Antibody Fv variants against a bacterial H-type lectin domain protein

The target is a bacterial H-type lectin domain protein: MQYVTPFTSAARTTTGNSGDLSNKQHRGLHLVIDATAATSTPSVVFTIQGKDPVSGQYYTILASAAITGVSTTVLRVYPALTAAANATANDVLPQTWRVLATHGNANSLTYSVSACLIN

The starting Fv, numbered sequentially along each chain: VH: QVQLVQSGAEVKKPGSSVKVSCKASGYSITEYNMHWVRQAPGQGLEWIGVIYIFFDNTAYNQKFKGRATITADKSTSTAYMELSSLRSEDTAVYYCARQANEEEEGSADFDVWGQGTLVTVSS VL: QIQLTQSPSSLSASVGDRVTITCSASSSSDYLYWYQQKPGKAPKAWIYKADNLVSGVPSRFSGSGSGTDYTLTISSLQPEDFATYYCQQRDGNITTFGGGTKVEIK

The two are predicted to dock like this:
């Protein structure tokens, strides 16, 4: 079992990413998005992405719904899950992955993102 | 190999509209914001607006008072800026520019620019 | 709304001269960015977050400043450095450019 923190808790107003993260021996991911404060009405979508090692291009595995305020959201990626939009993906976690936090405006959301890699 | 390629020059009459396109290649346009900036002959850079493409959300410079409309077509990886009720002072080169994301080292706020589109408004 | 005032609006200098351009913001808001633009070309990213050179920018360029007062300095002007330089900031979702400083070679 491996824990990573793609985003430490901070107030943010712009789109950003966690940088590339390694997965050497796990099939899936349990990812927690903890939004603890908001200014006005932010709109942020968190996307779990894989990276093609040949082209270097990122592709989408699972995206959250837009997060607009204080909340706790869980995303799950694992083989044989019933896929559900914004919640679960029936997929493997690739060797290189990341989290992209896409902001839809300049309003602040304070959030952390933590993840547990699952065998 | 990230590129922004804009549509060609246009000549327009006062009171008409122009729609400038900006085709992105080498990246996913939904991951970045796109801005439009213009430059009148011999003048400085003037910001027009931004689109948050993933959300289809926009914000504009107040000066353009609803004359500017910024859109994007995700399926063709193309952003658009339409300017209506054209006046002679709208004669300018119009640029699209990509906003860099956080944690991308070595990049300014606008890291990639289109080549520019000359729009000439004359009677 | 932030206003950015660049000074001077233009200057003439000789190859080898030290050149300093200033940008003053009406209020402290966000990081300041610099762009170089040559005639007939799109602007190029030049200095990010006040004092960091974009990859490929010659080391004779430097940026400094914080709060409301910023400078771009060229330590030894070269023929390829004559261009117009713009500063830029963002306040929320609104972007503002300075008026530009045209650097000409005597």
């Amino acid at each position: 079992m491996q824990y990573v923190t793609p985003f430490t808790s901070a107030a943010r107003t712009t789109t950003g990413n966690s940088g590339d993260l390694s997965n050497k021996q796990h099939r899936g991911l349990h990812l927690v998005i903890d939004a603890t404060a908001a200014t006005s009405t932010p709109s942020v979508v968190f996307t779990i992405q894989g990276k093609d090692p040949v082209s270097g291009q990122y592709y989408t595995i699972l995206a959250s719904a837009a997060i607009t305020g204080v909340s706790t959201t869980v995303l799950r990626v694992y083989p044989a899950l019933t896929a559900a939009a914004n919640a679960t993906a029936n997929d493997v976690l690739p060797q290189t992955w990341r989290v992209l936090a896409t902001h839809g405006n300049a309003n602040s959301l304070t959030y952390s993102v933590s993840a547990c890699l699952i065998n | 190999q990230v590129q922004l390629v804009q549509s060609g020059a246009e000549v327009k009459k006062p009171g008409s509209s122009v729609k400038v396109s900006c085709k992105a290649s080498g990246y996913s346009i939904t991951e970045y914001n796109m801005h439009w900036v213009r430059q009148a002959p011999g003048q400085g850079l003037e910001w027009i607006g931004v689109i948050y493409i993933f959300f289809d959300n926009t914000a504009y410079n107040q000066k353009f008072k609803g004359r500017a409309t910024i859109t994007a077509d995700k399926s063709t990886s193309t952003a658009y800026m339409e300017l209506s009720s054209l006046r002679s002072e709208d004669t300018a080169v119009y640029y699209c520019a990509r906003q860099a994301n956080e944690e991308e080292e070595g990049s300014a706020d606008f890291d990639v620019w289109g080549q520019g589109t000359l729009v000439t408004v004359s009677s | 709304q932030i206003q950015l005032t660049q000074s001077p609006s233009s200057l003439s200098a000789s190859v080898g001269d030290r050149v300093t351009i200033t940008c003053s913001a009406s209020s402290s808001s966000d990081y300041l960015y610099w762009y170089q633009q040559k005639p007939g070309k799109a602007p190029k990213a030049w200095i990010y977050k006040a004092d960091n050179l974009v990859s490929g920018v010659p080391s004779r360029f430097s940026g400094s400043g914080s709060g409301t007062d910023y400078t771009l300095t060229i330590s030894s002007l070269q023929p390829e450095d004559f261009a117009t330089y713009y500063c830029q900031q963002r306040d929320g979702n609104i972007t503002t450019f300075g008026g530009g400083t045209k650097v000409e070679i005597k």

Every structure and binding outcome here is computed rather than measured.

1. VH asparagine 33 to proline is predicted to bind far worse than the start. This CDR-H1 asparagine only grazes target His103, and proline makes no lasting target contact. A new contact between VH Asn101 and target Gly16 does not compensate. So little is lost directly that the cause may be local structure, since proline restricts the backbone and removes its NH.

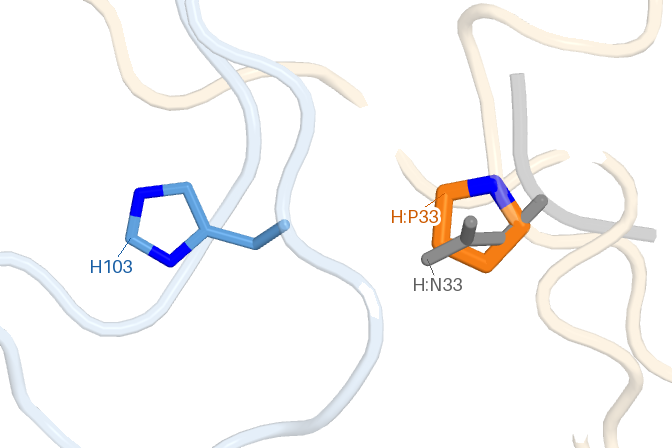
VH asparagine 33 (gray) to proline (orange), beside target His103 (blue). Throughout, dashed lines are the polar contacts of just the one model drawn; a bond that most other predictions lack is treated as absent in the text.

2. VH glycine 26 to histidine scores above the start and becomes the current lead. Neither residue holds a consistent contact with the target in this comparison, so the contacts do not explain the gain. One possibility is that replacing a flexible glycine steadies CDR-H1.

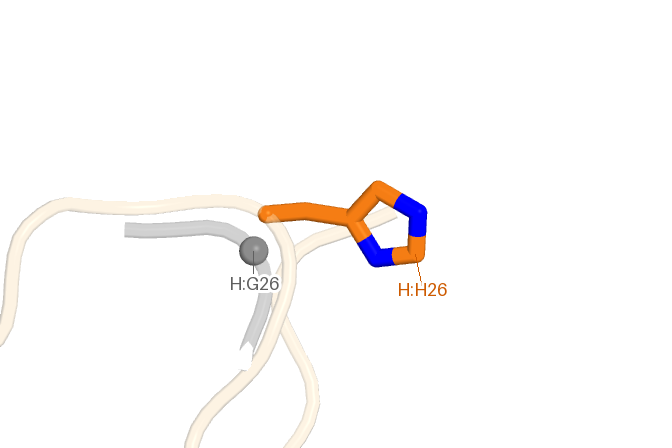
VH glycine 26 to histidine, with no target residue near enough to draw.

3. With VH asparagine 57 to aspartate, predicted affinity is far lower than for the current lead. The CDR-H2 asparagine hydrogen bonds to the backbone of target Gly104, while the mutant cannot be placed reliably on the target. Aspartate has nearly the same shape, but it is charged and lacks the amide donor, which would be a poor trade if the partner is the backbone carbonyl.

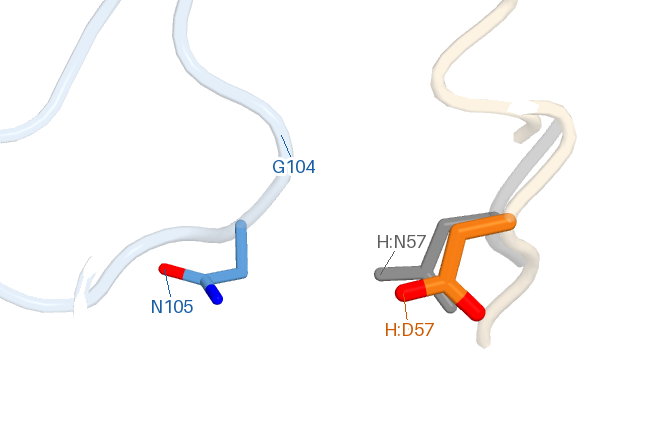
VH asparagine 57 to aspartate, overlaid on the current lead's pose, with target Gly104 and Asn105.

4. VH glutamate 31 to valine is strongly disfavored by the calculation. From CDR-H1, the glutamate reaches three target strand residues, forming a hydrogen bond to Gln49 and a salt bridge with Arg98 while resting against Leu100. The mutant's binding mode is uncertain. Valine cannot make either polar interaction and is probably too short to offer much in exchange.

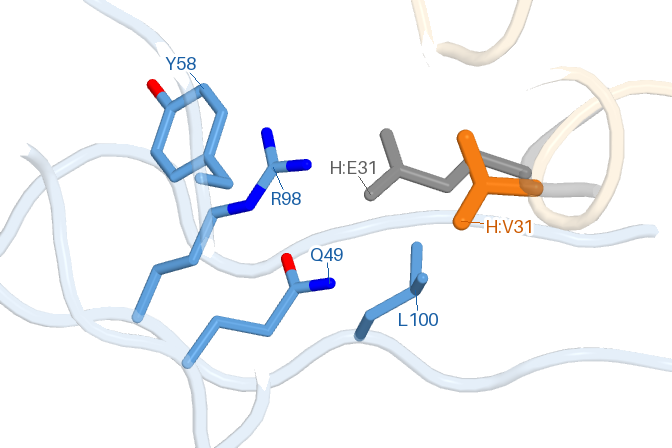
VH glutamate 31 to valine, with target Gln49, Tyr58, Arg98 and Leu100.

5. VH asparagine 33 to alanine scores far below the current lead. The slight contact with target His103 disappears, although VH Glu102 now packs against target Thr14 and VL Asn93 gains a hydrogen bond to the backbone of target Ala106. These contacts do not account for the drop. With alanine and proline both costly, backbone restriction alone is an unlikely explanation, and the asparagine side chain may itself support the binding loops.

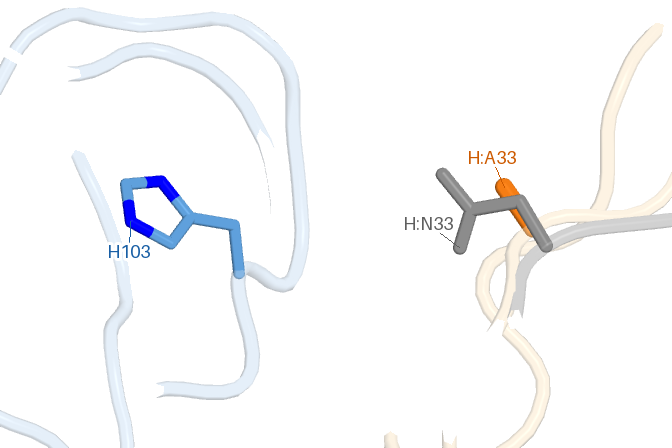
VH asparagine 33 to alanine, beside target His103.

6. VH asparagine 101 to glycine is predicted to bind much worse. In the current lead, this CDR-H3 residue lies against Thr15 in a target loop, whereas the mutant has no dependable placement. Glycine removes the side chain and frees the backbone, so it may cost both the contact and the shape of CDR-H3.

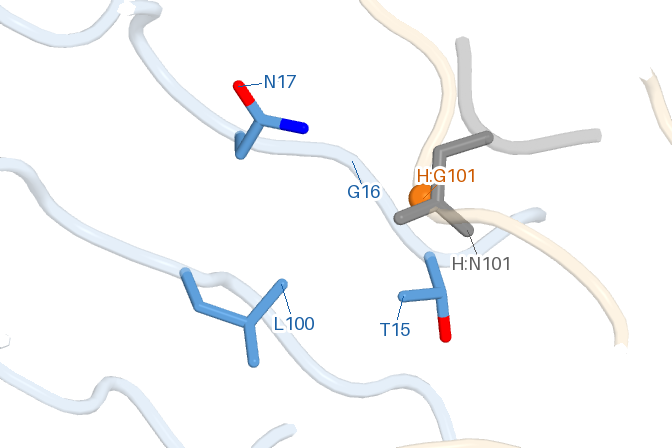
VH asparagine 101 to glycine, with target Thr15, Gly16, Asn17 and Leu100.

7. VH phenylalanine 55 to valine is far inferior by the score. The CDR-H2 ring covers a broad target patch formed by Ser43, Val44, Val45, Thr102, His103 and Gly104. With valine, the predicted complex is unreliable. Hydrophobicity alone seems insufficient, as a small branched side chain cannot span the surface that a flat ring does.

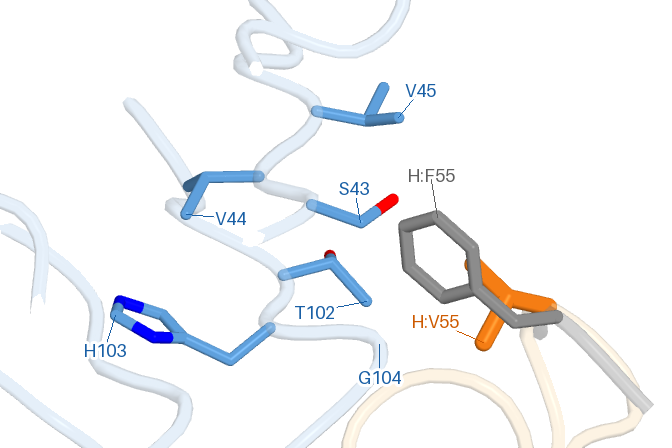
VH phenylalanine 55 to valine, with target Ser43 through Val45 and Thr102 through Gly104.

8. For VH phenylalanine 54 to tryptophan, predicted affinity is much lower. This CDR-H2 phenylalanine sits against target Val45 and Thr102, and no trustworthy arrangement emerges for the mutant. Tryptophan keeps the aromatic character, which suggests that its larger ring system is a poor fit for the space.

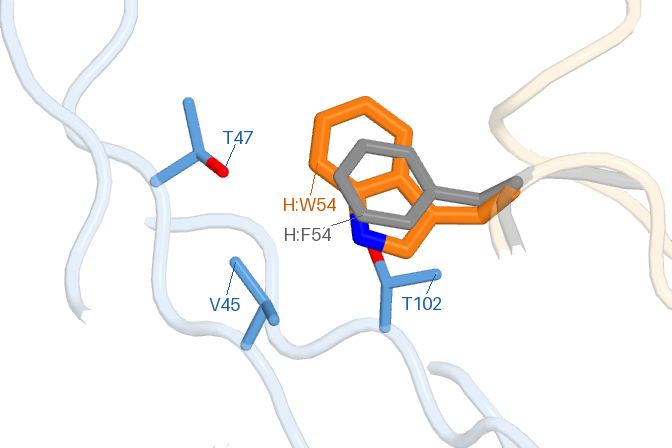
VH phenylalanine 54 to tryptophan, overlaid on the current lead's pose, with target Val45, Thr47 and Thr102.

9. VH tyrosine 52 to glycine scores far below the current lead. The tyrosine, also in CDR-H2, lies across target Gly104 and Asn105, and without it the Fv's position is uncertain. A target glycine leaves the loop backbone accessible to a flat ring, so removing that ring probably opens a gap.

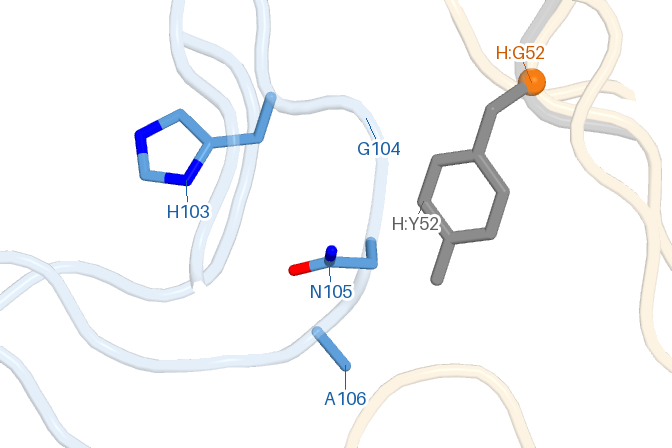
VH tyrosine 52 to glycine, overlaid on the current lead's pose, with target His103 through Ala106.

10. VL glycine 92 to asparagine is disfavored by the calculation. Both residues merely brush target Ala106 from CDR-L3, so the added side chain gains no interaction. The contacts leave the loss unexplained, though the loop may prefer glycine's backbone freedom.

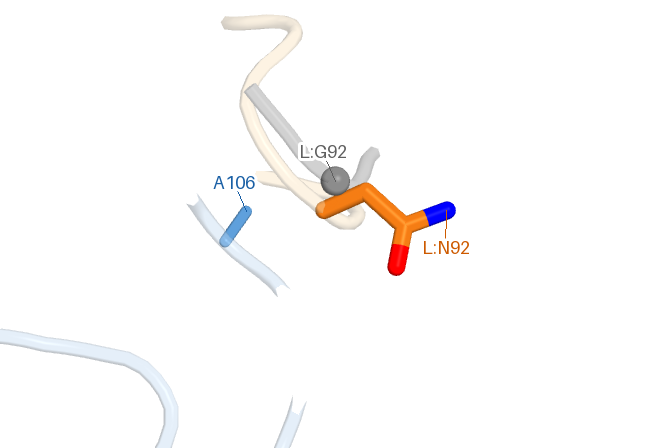
VL glycine 92 to asparagine, beside target Ala106.

11. VL asparagine 93 to aspartate is predicted to bind better, and it joins VH His26 in the current lead. A marginal contact between this CDR-L3 position and target Ala106 becomes a hydrogen bond to that residue's backbone. A carboxylate is a strong acceptor for a backbone NH, which plausibly explains the gain.

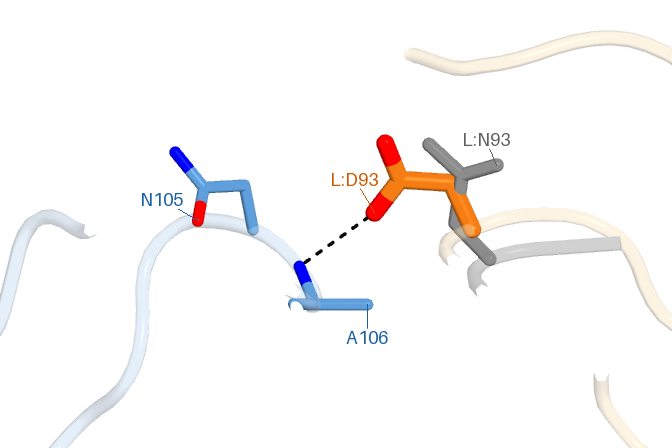
VL asparagine 93 to aspartate, with target Asn105 and Ala106.

12. VH glutamate 31 to tryptophan scores about level with the current lead, which keeps its glutamate. The mutant gives up the bonds to target Gln49 and Arg98, retains contact with Leu100, and extends over Thr47 and Thr102. Broader packing appears to offset the lost polar interactions, something the smaller valine presumably cannot manage.

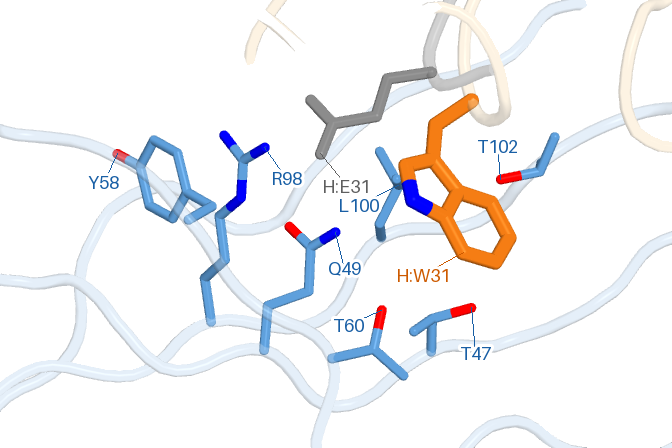
VH glutamate 31 to tryptophan, with target residues including Thr47, Gln49, Arg98, Leu100 and Thr102.

13. VH asparagine 101 to glutamine is superior by the score and is carried into the current lead. Both amides rest against target Thr15 and hydrogen bond to target Asn17, so no new partner explains the improvement. The extra methylene may let the same interactions form with better geometry.

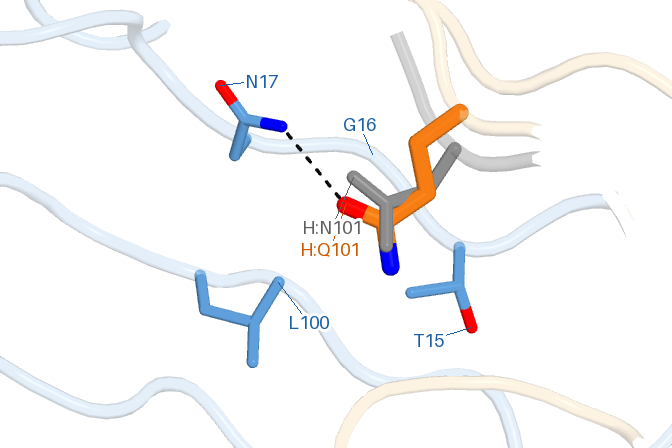
VH asparagine 101 to glutamine, with target Thr15, Gly16, Asn17 and Leu100.

14. VH tyrosine 52 to threonine is predicted to bind far worse, so the tyrosine stays. Threonine still meets target Gly104 but no longer reaches Asn105. Taken with the glycine mutant, this suggests that the ring's reach and area matter, and that a hydroxyl on a short side chain is no substitute.

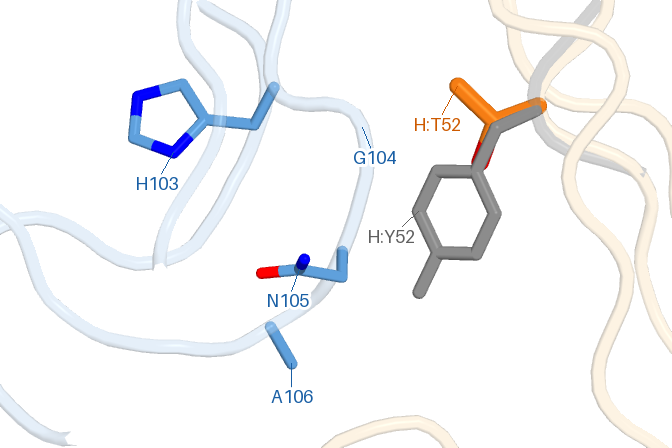
VH tyrosine 52 to threonine, with target His103 through Ala106.

The best design overall combines VH glycine 26 to histidine, VH asparagine 101 to glutamine and VL asparagine 93 to aspartate. It scores far above the start, and its interface is predicted with confidence.

Its sequence is: VH: QVQLVQSGAEVKKPGSSVKVSCKASHYSITEYNMHWVRQAPGQGLEWIGVIYIFFDNTAYNQKFKGRATITADKSTSTAYMELSSLRSEDTAVYYCARQAQEEEEGSADFDVWGQGTLVTVSS VL: QIQLTQSPSSLSASVGDRVTITCSASSSSDYLYWYQQKPGKAPKAWIYKADNLVSGVPSRFSGSGSGTDYTLTISSLQPEDFATYYCQQRDGDITTFGGGTKVEIK

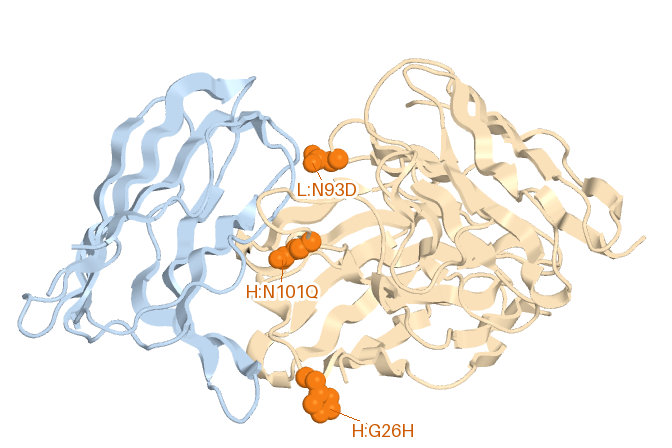
The whole final complex, with the target pale blue, the Fv pale orange and the side chains that differ from the start as orange spheres.

Against this target, the predictions favor an aromatic CDR-H2, with VH Tyr52, Phe54 and Phe55 covering the target surface around Val45 and Thr102 through Asn105. They also favor polar partners for the target backbone nearby: an amide at VH 57 for Gly104 and a carboxylate at VL 93 for Ala106. The same asparagine to aspartate change has opposite effects at these two positions, probably because one needs a donor and the other an acceptor.

Elsewhere, VH 101 does best with the longer amide, glutamine, against target Thr15 and Asn17. VH 31 accepts either glutamate, pairing with target Gln49 and Arg98, or tryptophan, packing more broadly. Histidine is preferred to glycine at VH 26, although its hydrogen bond to target Gln57 in the final model comes from its backbone.

The calculations argue against small side chains at VH 31, 52, 55 and 101, tryptophan at VH 54 and aspartate at VH 57. They also favor keeping VH Asn33 and VL Gly92, even though both make very little contact with the target.